# Editing a minibinder against a Paenibacillus DUF4912 protein

The target was a DUF4912 domain-containing protein from Paenibacillus, or possibly one domain of it.

Target sequence: MVQPSINNRHYTANQSNIIHLMVQQPTVLFGYWEVSKRLKSLIERHYRSSWHELRRVARLYQYSYSEPDTAPLTYYDADVGNSESWYFRHVAPRHRYALDYGFVNHNQQFVSLLRSALVGTPRNDPDWIVEVRDESSTIQECSQSDSQHQHYAQSNYSPFQQFSTYTLYSDN

Starting binder sequence: MKLEMNEDVRFALALLANYAEEKEKYGEGNPRDFNTAYRTLSQYVPGLTEEDVDELAEYALSQR

Computed backbone of the complex, before any changes:
């Protein structure tokens, strides 16, 4: 398994080409990335396309929480365009996730440019996250986000894994 | 190892040449270039190892 690199050398004090994935809530992840001008230019030369014409994709891999070193259970693609960040809503709690950022080549294959470290979503237990348990009589917000996630989450064995029709995100 | 030249492979080899050059000049290459090339090449070469990619990087630099 290829691990994300740690860049702590003197040569790279001002490191470009970064990607971060962080847990906002048990069912919400936030991804942020930056691709250097140098890397964009290299891609433009080799793929004979301007960067903005390429289909830019954020691919979110889902893994088992306890056994994340196996193959991913599934993945989800977002067409992110020119965005440098993305919210992944309606993800499953108690799973592990990694984010790839890249583009789709002329053969409709995903080329991963950046890969985040693995993160884990906690249990969706509002009592331990949302409030101090001194006031248990008030019904806090019942999250309906998981019902939408279930609606869009389908078989991990989709024949279109590279460009899944399943999207994890849309509150609309 | 059998490596068909396509646009992904050319891109990966260009990254590896840059990686190898930085390694020679500064003692270490940028790990992100290495990892991006490794992932890209792995789509075309089953069982590709980090040692294979290091050898490809030295080869790619030698071809400049």
């Amino acid at each position: 398994m290829v691990q994300p690199s740690i860049n702590n050398r003197h040569y790279t004090a001002n490191q470009s080409n970064i990607i971060h994935l962080m847990v906002q809530q048990p069912t919400v992840l936030f991804g942020y990335w930056e691709v250097s001008k140098r890397l964009k230019s290299l891609i433009e030369r080799h793929y004979r396309s301007s960067w903005h014409e390429l289909r830019r994709v954020a691919r979110l891999y889902q893994y088992s929480y306890s056994e994340p070193d196996t193959a991913p259970l599934t993945y989800y693609d977002a067409d992110v365009g020119n965005s440098e960040s993305w919210y992944f809503r309606h993800v499953a709690p108690r799973h592990r996730y990694a984010l790839d950022y890249g583009f789709v080549n002329h053969n409709q294959q995903f080329v991963s440019l950046l890969r985040s470290a693995l993160v884990g979503t906690p249990r969706n237990d509002p009592d331990w996250i949302v409030e101090v348990r001194d006031e248990s009589s008030t019904i806090q917000e019942c999250s309906q986000s998981d019902s939408q996630h279930q609606h869009y989450a389908q078989s991990n064995y989709s024949p279109f894994q590279q460009f899944s029709t399943y999207t994890l995100y849309s509150d609309n | 190892m059998k490596l068909e030249m396509n646009e992904d492979v050319r891109f990966a080899l260009a990254l590896l040449a840059n990686y190898a050059e930085e390694k020679e000049k500064y003692g270490e290459g940028n790990p992100r270039d290495f990892n991006t090339a490794y992932r890209t090449l792995s789509q075309y070469v089953p069982g590709l190892t980090e040692e294979d990619v290091d050898e490809l990087a030295e080869y790619a630099l030698s071809q400049r």

Every structure and every effect on binding described here was computed by a model, and none was measured.

## 1. Position 7

The first candidate replaced E with I at position 7, in the binder's first helix, and the model judged it far less likely to bind. E7 had rested against the target's Y47 and H106, hydrogen bonding to H106, including its backbone. Isoleucine's side chain cannot make such bonds. The binder adopted a different pose, with I7 against the target's N17, L39 and L114, which suggests that the glutamate had helped fix its orientation. The starting design remained the current lead.

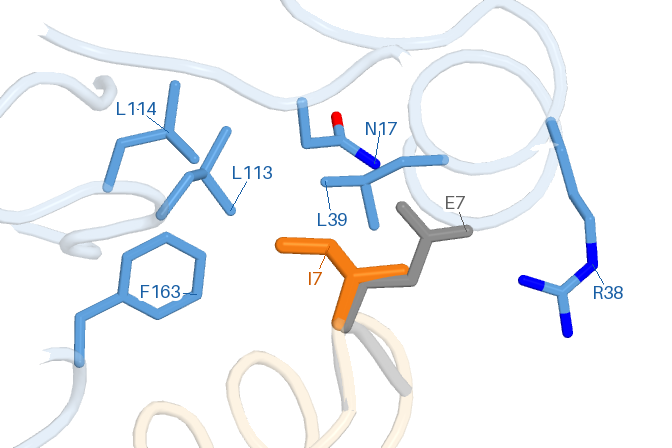
E to I at position 7 near target N17, L39 and L114, with the old binder overlaid on the new pose, the old side chain gray, the new one orange and target residues blue. Dashes in these pictures mark polar contacts in a single prediction; only those that persist from model to model count as bonds in the text.

## 2. Position 15

Replacing L with K at position 15, also in the first helix, made predicted binding far less likely. L15 had lain against the target's L42, pairing two hydrophobic side chains. With lysine there, the model could not place the binder reliably. Burying a charge against leucine is costly, which may explain the result.

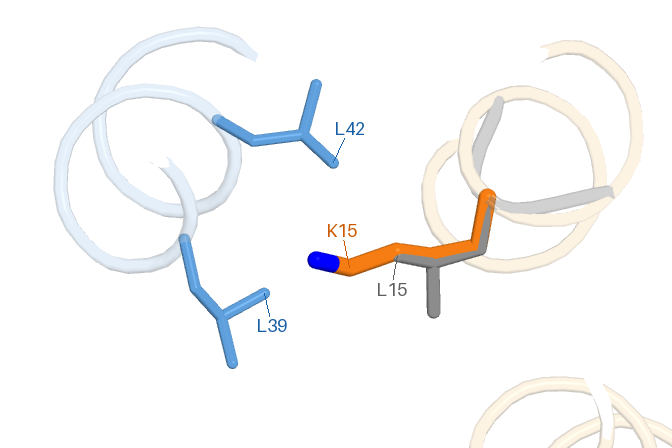
L to K at position 15, overlaid on the earlier pose beside target L39 and L42.

## 3. Position 39

A candidate with R to M at position 39, in the second helix, was less likely to bind by the model's estimate. R39 had hydrogen bonded to the target's S112 while lying close to the like charge of R115. Methionine removed that potential repulsion and settled along target residues S112 to R115, but the hydrogen bond was lost and the pose shifted. The binder's D33 gained a salt bridge to target R38, yet that apparently did not make up the difference.

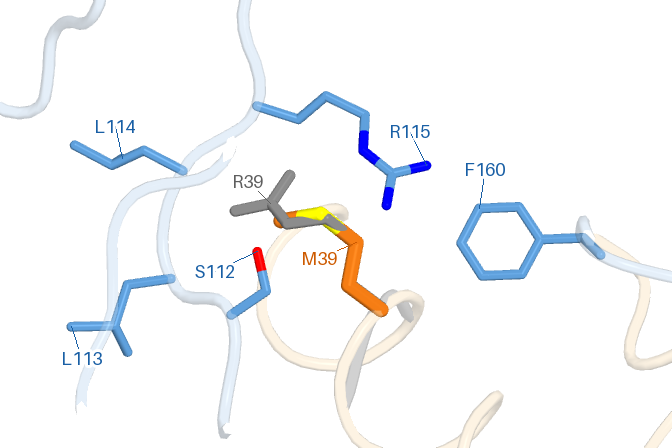
R to M at position 39 near target S112, L113, L114 and R115, with the old binder overlaid on the new pose.

## 4. Position 28

E to D at position 28, in a binder loop, left the predicted likelihood of binding about the same. E28 had only grazed the target's R9, and the shorter D28 grazed S5 and I6 instead. The binder's Y26 also came to rest against target H10. These peripheral contacts seemed to matter little, and the replacement was not kept.

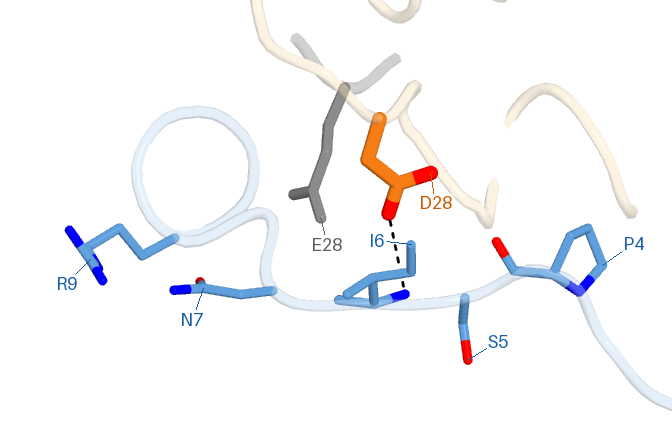
E to D at position 28, with target S5, I6 and R9.

## 5. Position 31

With P to A at position 31, in the second helix, the model found the binder about as likely to bind as the current lead. The proline ring had leaned on the target's R9, whereas alanine made no consistent contact. That contact therefore looked dispensable, but with nothing gained, the proline stayed.

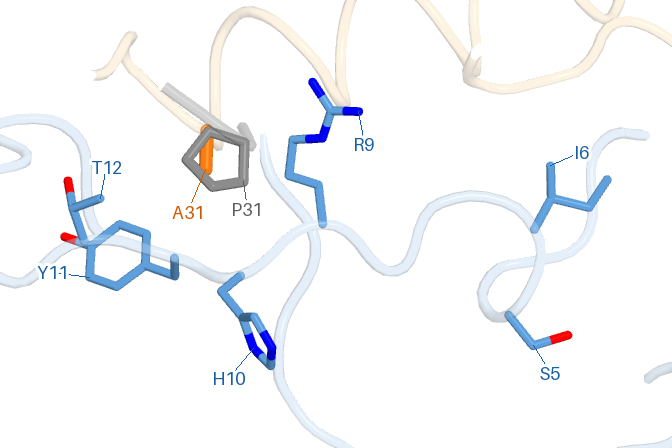
P to A at position 31, with target S5, I6 and R9 through T12.

## 6. Position 44

The model rated Y to F at position 44, in the second helix, less likely to bind. Y44 had hydrogen bonded to the target's Q109. Phenylalanine keeps the ring but lacks the hydroxyl, and F44 only brushed that residue. The pose shifted, and although the binder's Y26 picked up a contact with target H10, the hydroxyl appeared to be worth more.

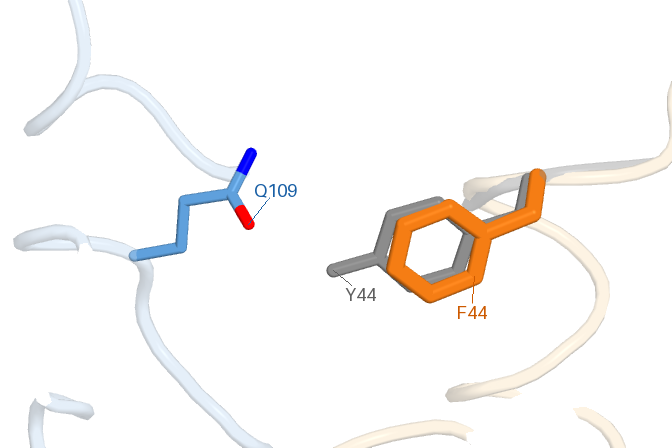
Y to F at position 44 beside target Q109, with the old binder overlaid on the new pose.

## 7. Position 7

Next came E to L at position 7, which the model considered far less likely to bind. In place of the glutamate's contacts with target Y47 and H106, there was no dependable binding arrangement at all. Leucine and isoleucine branch differently, but neither side chain can hydrogen bond, so the shared problem was probably the missing polar link to H106.

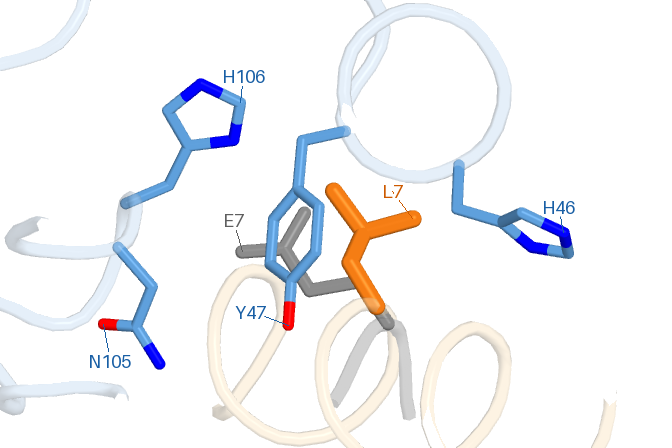
E to L at position 7, overlaid on the earlier pose near target H46, Y47, N105 and H106.

## 8. Position 15

E in place of L at position 15 also left the candidate far less likely to bind, by the model. The leucine that had met target L42 was gone, and the binder's placement became uncertain. Since a positive and a negative charge had fared similarly, the likely requirement here was a hydrophobic side chain.

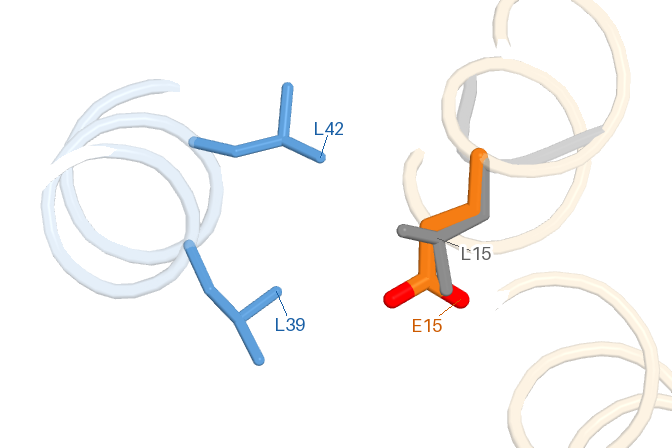
L to E at position 15, overlaid on the earlier pose beside target L39 and L42.

## 9. Position 11

Replacing F with W at position 11, in the first helix, lowered the modelled likelihood of binding. F11 had occupied a largely hydrophobic pocket formed by the target's L39, L42, I43, H46, Y47, V111 and L113. Tryptophan reached the same residues, but the binder's E7, a helical turn away, lost its hydrogen bond to the backbone of target H106. The larger ring may have fitted less comfortably and nudged the helix.

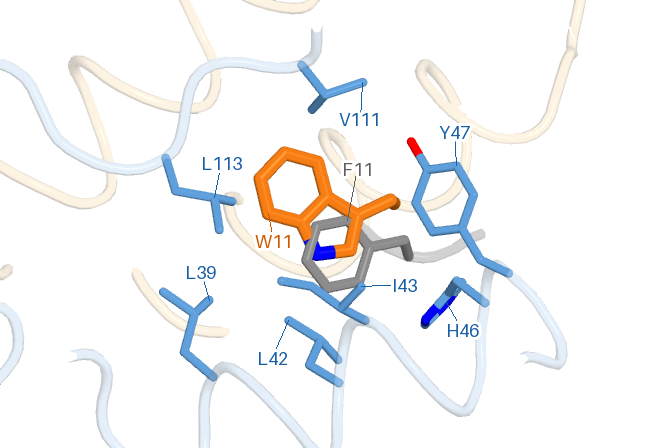
F to W at position 11 among target L39, L42, I43, H46, Y47, V111 and L113.

## 10. Position 8

D to Q at position 8, in the first helix, gave a candidate predicted to be far less likely to bind. D8 had sat against the target's Y47 and hydrogen bonded to both Y47 and N105. With glutamine, the model found no convincing way to seat the binder. Glutamine is polar too, but it is longer and uncharged, and this replacement could not show which difference mattered.

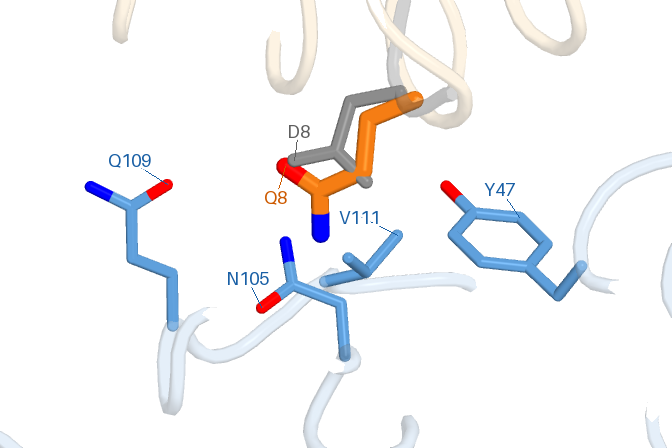
D to Q at position 8, overlaid on the earlier pose near target Y47, N105, Q109 and V111.

## 11. Position 11

By the model, F to P at position 11 made binding far less likely. The aromatic ring that had filled the pocket between the target's helix and strand was removed, and no reliable complex emerged. Proline is too small to fill that space and also disrupts helical hydrogen bonding, so both effects may have contributed. Alongside the tryptophan result, this suggested that phenylalanine was a close fit.

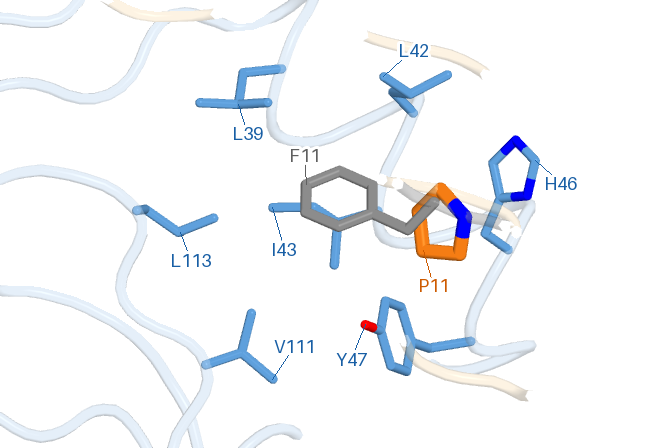
F to P at position 11, overlaid on the earlier pose among target L39, L42, I43, H46, Y47, V111 and L113.

## 12. Position 18

The candidate carrying N to D at position 18, in the first helix, was more likely to bind according to the model. N18 had made only glancing contact with the target's R38 and L42. Aspartate is almost the same size but negatively charged, and D18 formed a salt bridge with R38. Adding a complementary charge without extra bulk probably explained the gain. This candidate became the current lead.

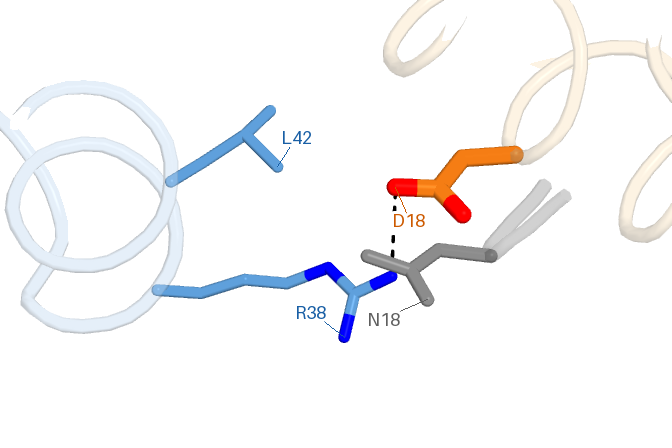
N to D at position 18, with target R38 and L42.

## 13. Position 32

R to Q at position 32, in the second helix, raised the predicted likelihood of binding over the current lead. R32 had lain against the target's N17, hydrogen bonded to its backbone and formed a salt bridge with target D171. Q32 gave up the salt bridge but kept the N17 contacts and added a hydrogen bond to that residue's side chain. An amide can both donate and accept hydrogen bonds, which may have made it the better partner for asparagine. The new current lead carried both D18 and Q32.

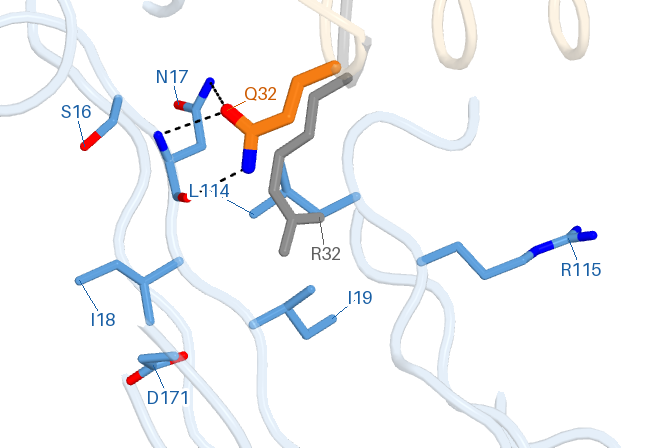
R to Q at position 32, with target S16, N17, L114, R115 and D171.

## 14. Position 22

Swapping E for L at position 22, in the first helix, made little difference to how likely the model thought binding was. E22 had hydrogen bonded to target Y11 in the starting design, but had no consistent partner in the current lead. L22 merely skimmed the target's Q15, apparently finding little surface to bury. The replacement was not carried forward.

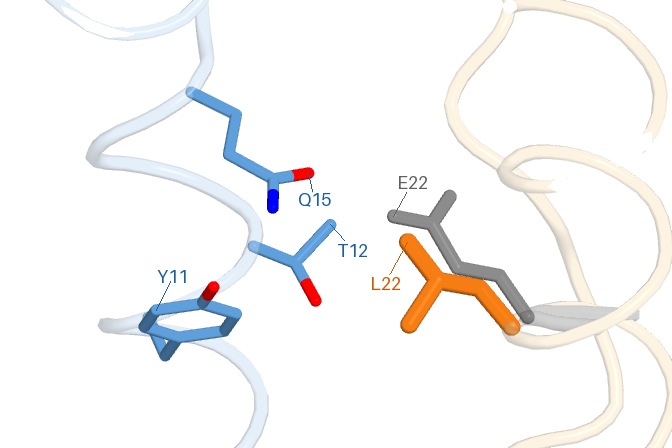
E to L at position 22, with target Y11, T12 and Q15.

## 15. Position 40

For T to V at position 40, in the second helix, the predicted chance of binding was essentially unchanged. Both side chains made only light contact with the target's V111 and S112. They are similar in shape, and the threonine hydroxyl had formed no hydrogen bond with the target, so there was probably little to lose or gain. The current lead kept T40.

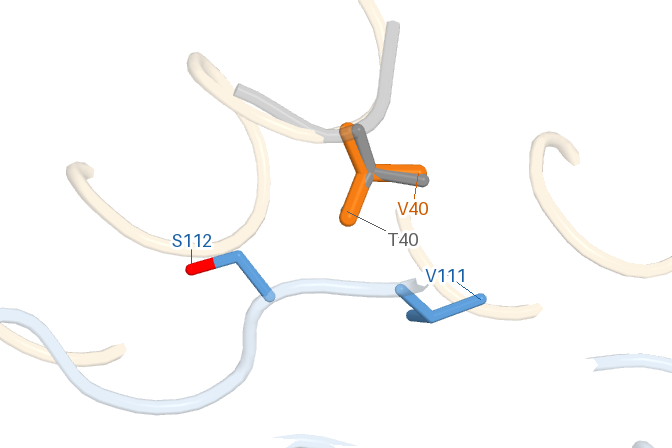
T to V at position 40, with target V111 and S112.

## 16. Position 32

Q to N at position 32 produced a candidate that was less likely to bind in the model's view. Q32 had hydrogen bonded to both the backbone and side chain of target N17. Asparagine offers the same amide on a stalk one carbon shorter, and N32 only brushed the target's N17, L39, L113 and L114. Both arginine and glutamine had reached the N17 backbone, so length seemed to matter as well as chemistry. Q32 stayed.

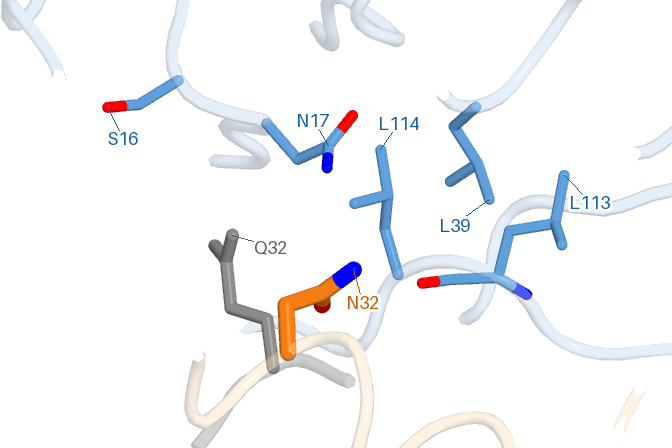
Q to N at position 32, with target S16, N17, L39, L113 and L114.

## What the target appears to want

The best design was candidate 13, which combined N to D at position 18 with R to Q at position 32. The model rated it far more likely to bind than the starting design and was confident in its interface.

Final binder sequence: MKLEMNEDVRFALALLADYAEEKEKYGEGNPQDFNTAYRTLSQYVPGLTEEDVDELAEYALSQR

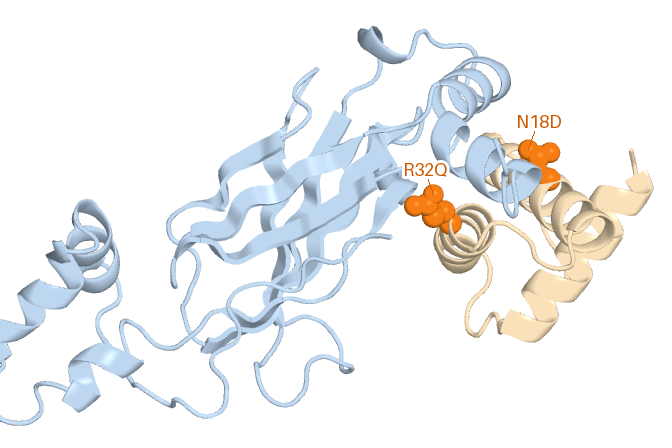
The final complex, with the target pale blue, the binder pale orange and the side chains that differ from the start as orange spheres.

On the binder's first helix, the predictions favor a hydrophobic center with polar anchors on either side. Phenylalanine suits position 11, in the pocket around target L39, L42, I43, H46, Y47 and L113, and leucine suits position 15, against L42. On one side, the binder's E7 hydrogen bonds to target H106, and D8 to target Y47 and N105. On the other, aspartate at position 18 pairs with target R38.

On the second helix, they favor polar side chains with enough reach: glutamine at 32 for target N17, arginine at 39 for S112, and tyrosine at 44 for Q109. The binder's D33 also pairs with target R38, while T36 and Q43 hydrogen bond to the backbone of target L113 and F110, respectively, though these binder positions were never varied.

The predictions argue against charge at binder position 15, a bulkier ring or proline at 11, glutamine at 8, a shorter amide at 32, and nonpolar replacements at 7, 39 or 44. Positions 22, 28, 31 and 40 tolerated the replacements tried but gained nothing from them.